The target is an archaeal ABC transporter related protein.

Target sequence: MHLQALDIHKHYGKKPVLRGASLNVERGDIVMIRGQSGIGKTTFLNIISGIDLPDKGRVIIDSKDITKMSENERAKFRLHKIGLIFQSMNLIEDLSVIENIALPLKLAGKKWKKRVNELLQYLNIENVKHSFPTELSGGEMQRVAIARAIANEPEILVADEPTSNLDDENTENIVNLLRKINKEMNMSIIIATHDPRMENLDAKRFFMKEGKLYEG

Starting binder: MDREEIKEILDRIIEKVQELLSKPSYSDEDVKKIFSEPYSEVKDDVELMQRFLQIMYYIADQVFQYVELQ

Predicted starting complex, target first:
């Protein structure tokens, strides 16, 4: 078992968002969490990635309860073990493609030049390596965001609405890229999405309803 | 629009993040200190402040919990 989310509860003030959400992820799984926008998918992803803490329940990754880690341990864990893809991509406009991809490696204190060059080739973005985000197509921007997310060689990739801003062709290309990363890097991938175009990805499927997760 | 100024700020933030993570523990105030000095340098220039915030939010999501600036 690569990741276990056990009976996760979360509320903001008096508003409950998660009401006993559970999920089991085996190493190399692709998991898709469906449901309407705003029902708690992002909250759940933030908790299992260690960005946020649950009010009740536990998150266990590789036999370590990350909800019981110190803040320092959780920060190091997230930086080294979790890749994050956001709906907005959130590329830093003042940094070139190379500089954006290098940033998580630099934050981790790692040598970055060899790894970044490998990722530029792997994602077919060498030709824009010195470009800035405003100079990129939507598909190129998303490939750079994915490259940055996997730069530290994480074990788990967590993606929140990764295709919502893409046309059909770029969406298909991103789905194929995620499939390739999962297979070639043996990376567990957890995706929250309501995009019907993501249904082409062969994944273990769950839906969120009333703060809980259900198979199907 | 001065990318070199923003990159210098980012380099200082990166160094402080590496230093903080080398410690056995840190507090929320230690995290806030990483961003408070650079914020004070750009807060009176709306364009620079918005570019700084983009960097801060990315780093917060990758390493830290939500960081609130006053």
């Amino acid at each position: 078992m690569h990741l276990q989310a056990l009976d996760i509860h979360k509320h903001y003030g008096k508003k409950p968002v998660l009401r006993g959400a559970s999920l089991n992820v085996e190493r190399g799984d692709i998991v898709m969490i469906r449901g309407q926008s705003g029902i708690g998918k992002t909250t759940f992803l933030n908790i299992i990635s260690g960005i946020d803490l649950p009010d009740k329940g536990r998150v266990i990754i590789d036999s370590k309860d990350i909800t019981k880690m110190s803040e320092n341990e959780r920060a190091k864990f997230r930086l080294h073990k979790i890749g994050l893809i956001f709906q907005s991509m959130n590329l830093i406009e003042d940094l070139s493609v190379i500089e954006n991809i290098a940033l998580p490696l630099k934050l981790a204190g790692k040598k970055w030049k060899k790894r970044v060059n490998e990722l530029l080739q792997y994602l077919n973005i060498e030709n824009v390596k010195h470009s800035f985000p405003t100079e990129l197509s939507g598909g190129e921007m998303q490939r750079v965001a994915i490259a940055r997310a996997i730069a530290n060689e994480p074990e788990i990739l967590v993606a929140d609405e990764p295709t919502s801003n893409l046309d059909d062709e770029n969406t298909e290309n991103i789905v194929n890229l995620l499939r390739k990363i999962n297979k070639e890097m043996n990376m567990s991938i957890i995706i929250a999405t309501h995009d019907p175009r993501m249904e082409n990805l062969d994944a273990k499927r769950f839906f969120m309803k009333e703060g809980k997760l259900y198979e199907g | 629009m001065d990318r070199e100024e923003i990159k210098e700020i980012l380099d200082r933030i990166i160094e402080k993040v590496q230093e903080l993570l080398s410690k056995p523990s840190y507090s929320d105030e230690d995290v806030k200190k990483i961003f408070s000095e650079p914020y004070s340098e750009v807060k009176d220039d709306v364009e620079l402040m918005q570019r700084f915030l983009q960097i801060m939010y990315y780093i917060a999501d990758q390493v830290f919990q939500y960081v609130e600036l006053q």

All structures and effects here are computational: a prediction, not an assay, decides each outcome.

The first variant is K7R/I55N/Q65P. Binder K7 lies against target L95 and pairs with E99, I55 rests on target I92, and loop residue Q65 grazes target I51 and R78. With these mutations, the binder is predicted to grip the target far worse than the starting design, which remains the reference. R7 keeps the salt bridge but leaves L95, N55 adds a hydrogen bond to target D94, and P65 settles against I51 and R78. Weaker nonpolar packing at 7 or 55 may be responsible.

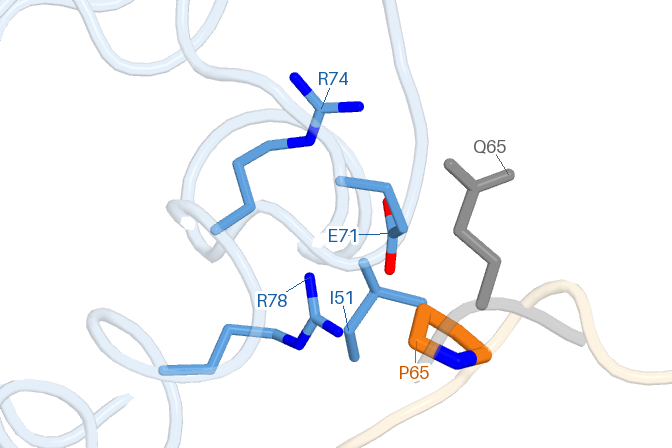
Q65P near target I51, E71, R74 and R78, with the old side chain gray, the new one orange and target residues blue. The close-ups each come from a single predicted structure, whose polar contacts are dashed; the description keeps to bonds found in a majority of the models.

Next is K7R/P24G/Q62K. Besides the K7 contacts, binder P24 brushes target N72, and Q62 skims target R78, L79, L84 and F86. The substitutions reduce predicted affinity. K62 hydrogen-bonds to the target backbone at R78 and I82, but R7 again leaves L95 and binder V63 loses target L79, which may outweigh that gain.

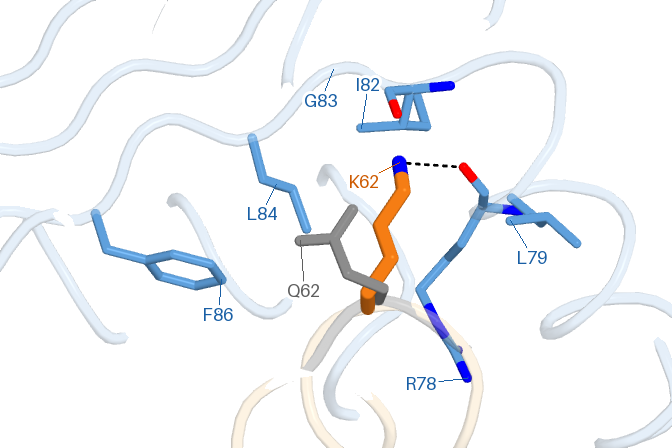
Q62K near target R78, L79, I82 and F86.

F52Y/D61F alters the third helix, where F52 has no stable target contact and D61 lies against target F86. Think of the pair as a predicted upgrade to binding; it becomes the reference. Y52 still has no partner, whereas F61 contacts target I51, L84, F86 and M89. An aromatic ring probably suits this hydrophobic patch better than a carboxylate, though neither mutation is tested alone.

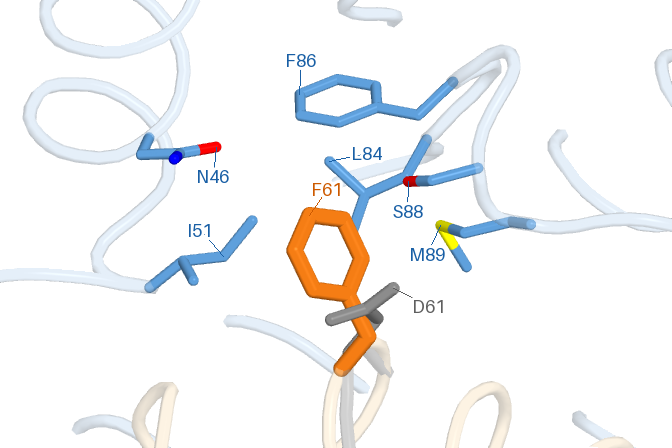
D61F near target I51, L84, F86 and M89.

S22A/M49G/Y66N changes two residues with no lasting target contact, plus Y66, which only grazes target I51. Modelled affinity holds steady, and the reference is kept. N66 merely skims I51 and D52, so the interface is little changed.

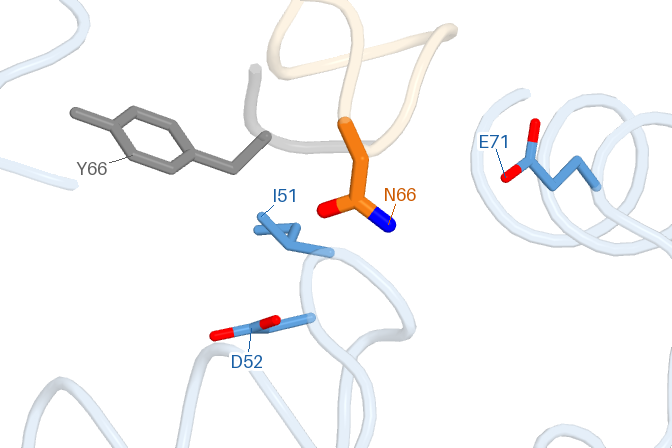
Y66N near target I51, D52 and E71.

R3F/I6K/R51K alters the residues around target D94: R3 touches it and target F132, I6 rests on it, and R51 forms a salt bridge with it. This binder likely ranks far below the reference. Both new lysines pair with D94, but F3 retains only F132, and binder K7 loses target L95. More salt bridges apparently cannot make up for the disturbed packing.

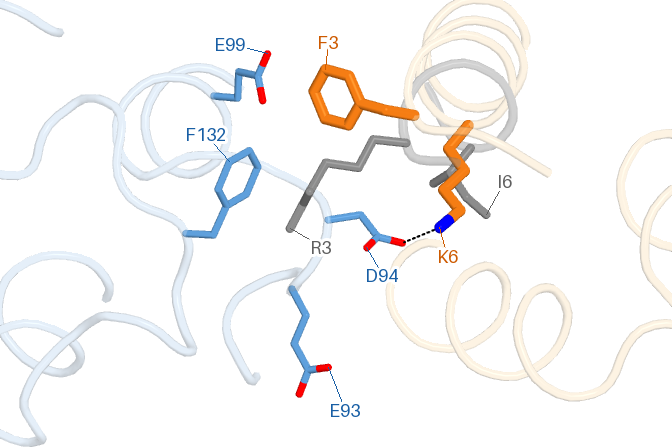
R3F and I6K near target D94 and F132.

I55N alone replaces the third-helix isoleucine that rests on target I92. Its predicted effect is to weaken binding greatly. N55 stays against I92 and hydrogen-bonds to D94, while binder L10, L21 and K23 lose target L103, K76 and N72, respectively. A polar amide probably fits this nonpolar contact poorly, and could account for much of the first variant's loss.

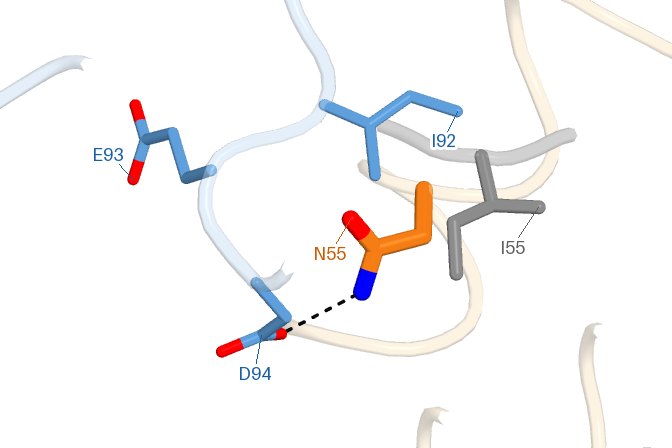
I55N near target I92, E93 and D94.

I6L changes a first-helix residue lying against target D94. With it, the binder is expected to grip the target better, and the mutation is carried forward. L6 keeps the contact, and binder R3 gains a salt bridge and a hydrogen bond to the backbone of D94. Leucine, which favors helices, may position R3 better.

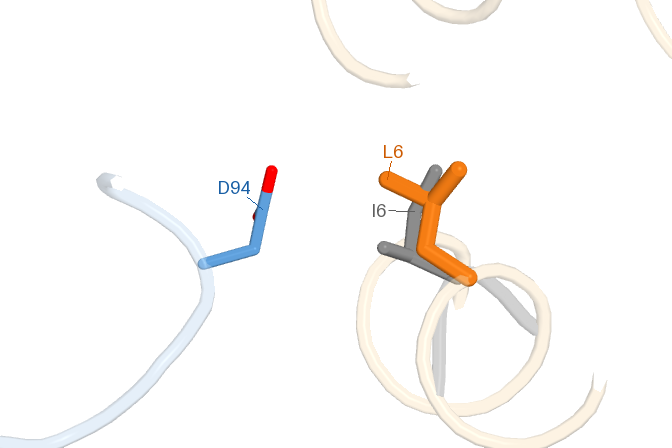
I6L beside target D94.

In Q54R/V63Y/Y66N, the original Q54 hydrogen-bonds to the backbone of target L91 and E93 and touches I92, V63 bonds through its backbone to target R78, and Y66 has no stable contact. The substitutions sharply reduce computed affinity. Y63 reaches target L79 and L107, but R54 only brushes E93. Losing the glutamine's hydrogen bonds is a plausible cause, as is the added bulk at 63.

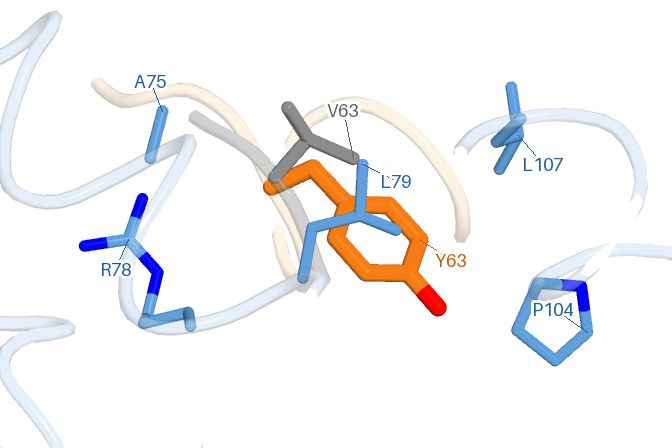
V63Y near target R78, L79 and L107.

K7R/Q62V/V63Y involves K7, on target L95 and E99; Q62, loosely near target R78 and L84; and V63, bonded to R78. Think of it as a large predicted downgrade. V62 gains a backbone hydrogen bond to R78 and touches target F86, and Y63 again reaches L79 and L107. However, R7 leaves L95, and binder Q54 and Y58 lose packing on target I92 and M89, suggesting a poorer seat for the third helix.

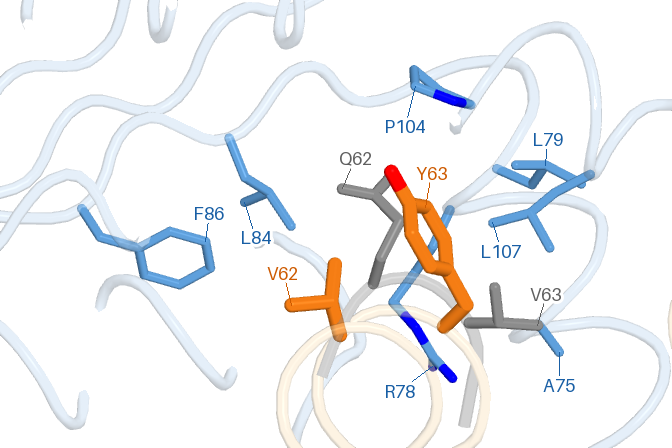
V63Y and Q62V near target R78, L79, F86 and L107.

L20E/R51A/Y58L replaces L20, which grazes target N72; R51, paired with target D94; and Y58, which lies against target M89, I92, L103 and R148. Predicted affinity falls steeply. E20 bonds through its backbone to N72, but A51 cannot form the salt bridge and the smaller L58 no longer reaches L103. Either loss could matter.

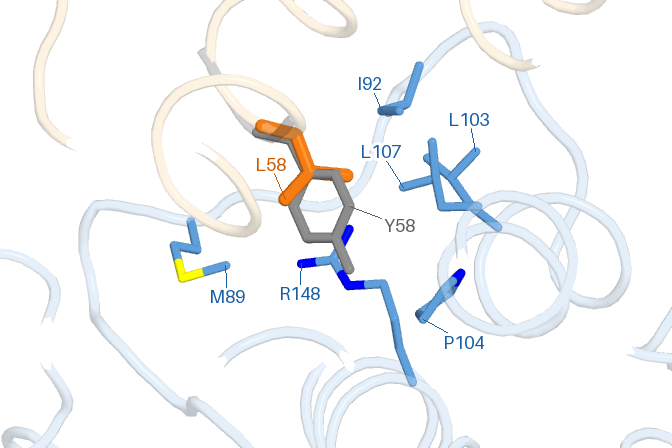
Y58L near target M89, I92, L103 and R148.

K7Y alone replaces the lysine that touches target L95 and pairs with E99. The binder likely ranks below the reference. Y7 retains L95 and hydrogen-bonds to E99 and the D94 backbone, but these neutral bonds seem not to replace the charge pair.

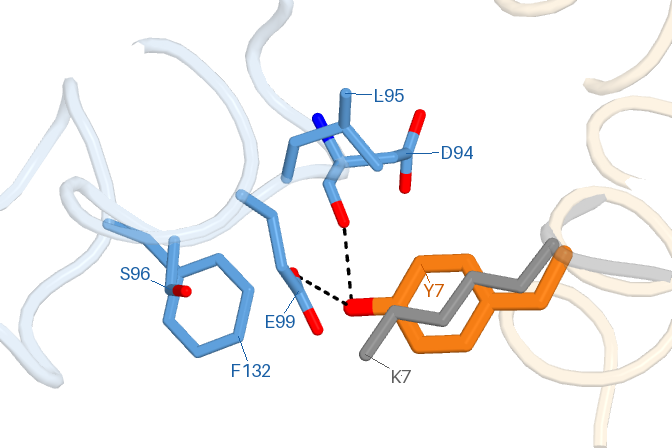
K7Y near target D94, L95 and E99.

In D11A/Q62V/Q65P, the original D11 has no stable contact, Q62 lightly touches the target around R78, and Q65 bonds through its backbone to target E71. The expected effect is to strengthen binding, and all three mutations enter the reference. V62 makes a backbone hydrogen bond to R78, P65 lies against target I51 and R78, and binder Y66 now engages target G50, I51 and D52. Proline may stiffen the loop and present Y66, although no mutation is isolated. Q62V and Q65P may have been masked earlier by their companions.

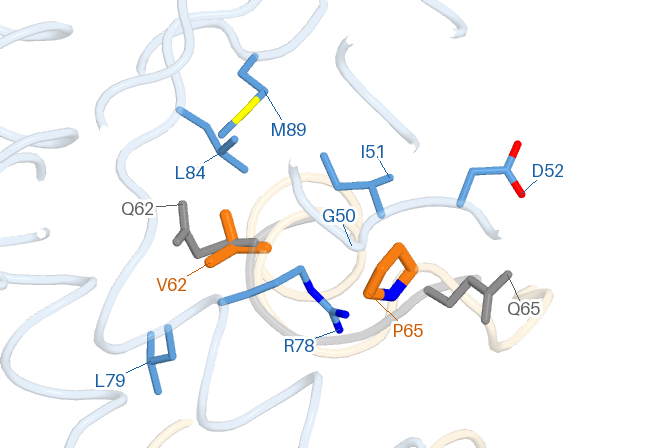
Q65P and Q62V near target G50, I51, D52 and R78.

K7R/Y57S/V63Y changes K7, on target L95 and E99, and V63, bonded to target R78, along with Y57, which has no stable contact. The binder is predicted to grip far worse. Y63 reaches L79 and L107 and R7 leaves L95, while binder R3, L10 and Q18 lose interactions with target D94, L103 and K106, respectively. The tyrosine may be displacing the first helix.

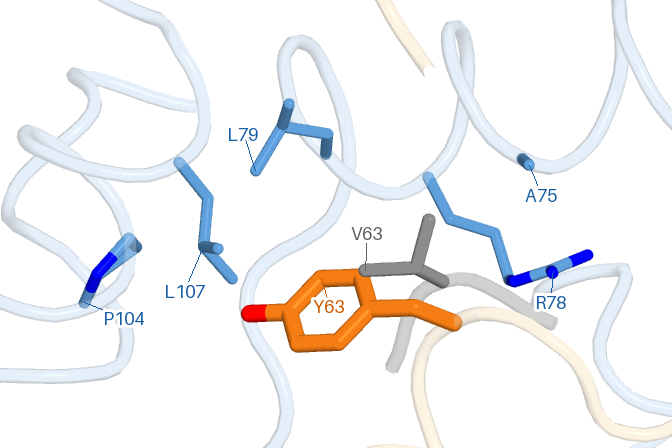
V63Y near target A75, R78, L79 and L107.

M56T/F61I/V63Y replaces M56, which lacks a stable partner; F61, on target I51, F86 and M89; and V63, bonded to R78. The substitutions greatly reduce modelled affinity. I61 retains only M89, probably covering too little of the patch. With Y63 on L79 and L107, binder L10 again loses target L103, this time with K7 unchanged.

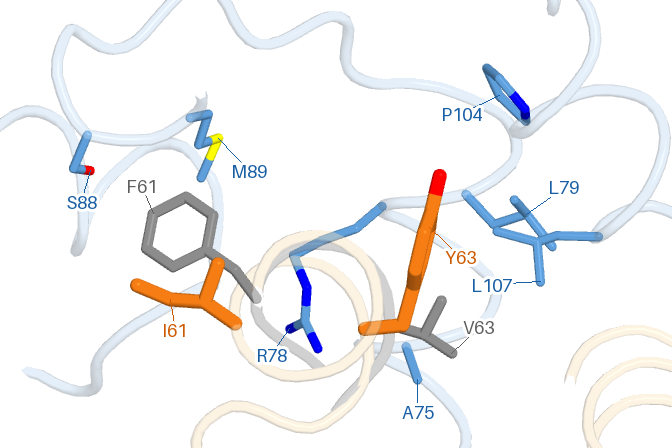
V63Y and F61I near target R78, L79, M89 and L107.

S25L changes a loop residue that just brushes target N72. Think of it as a neutral edit for predicted binding; the reference stays. L25 is equally peripheral, so its larger side chain apparently finds little to bury.

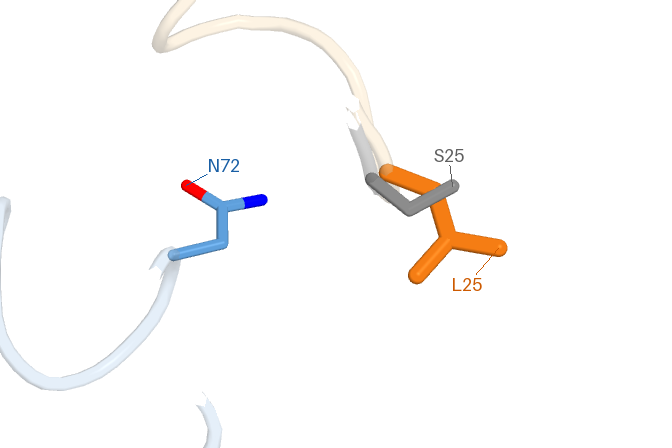
S25L beside target N72.

K7R/V63Y alters just the lysine on target L95 and E99 and the valine bonded to R78. Computed affinity drops sharply. R7 keeps only E99, Y63 contacts L79 and L107, and the first helix again loses interactions with D94, L103 and K106. The pair thus suffices for a large loss without Y57S, though the share of each mutation is unresolved.

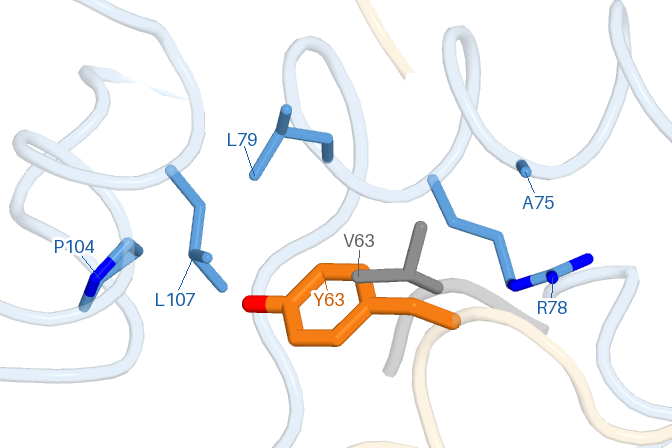
V63Y near target R78, L79, P104 and L107.

K7R/V63Y/Y66N adds a change at Y66, which now hydrogen-bonds to target R74 and the G50 backbone and lies against I51, D52, L53 and E71. The binder likely ranks far below the reference. N66 retains only E71, giving up broad ring packing, but K7R/V63Y already does poorly, so the cost of Y66N is unclear.

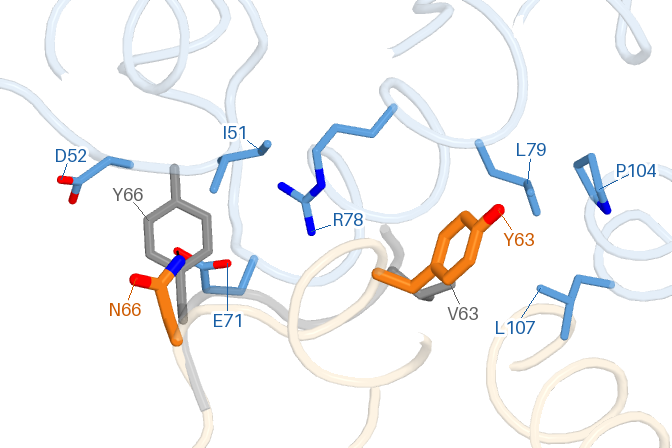
Y66N and V63Y near target I51, D52, E71, R78 and L107.

The best design carries I6L/D11A/F52Y/D61F/Q62V/Q65P and is predicted to bind far better than the start, with a confidently modelled interface.

Final binder: MDREELKEILARIIEKVQELLSKPSYSDEDVKKIFSEPYSEVKDDVELMQRYLQIMYYIAFVVFPYVELQ

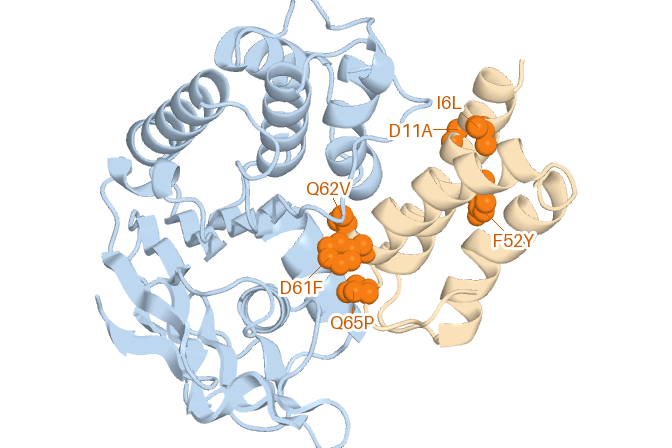
The final complex, with the target pale blue, the binder pale orange and side chains that differ from the start as orange spheres.

The predictions favor nonpolar coverage of the target's hydrophobic surfaces: binder L10, I14, V17 and I59 over L95, L103 and L107; I55 and Y58 on I92; and an aromatic residue at 61 over I51, F86 and M89. Target D94 and E99 appear to want the positive charges of binder R3, R51 and K7, with leucine preferred to isoleucine at 6. Binder Q54 bonds to the target backbone, V62 and V63 hold target R78 through their own backbone, and P65 and Y66 cover the region around target I51.

The predictions disfavor asparagine at 55 and tyrosine at 7. Arginine at 7, tyrosine at 63 and smaller side chains at 58 or 61 occur only in poorer variants, though always with other mutations. New hydrogen bonds or salt bridges are no guarantee of better predicted binding when existing packing is lost.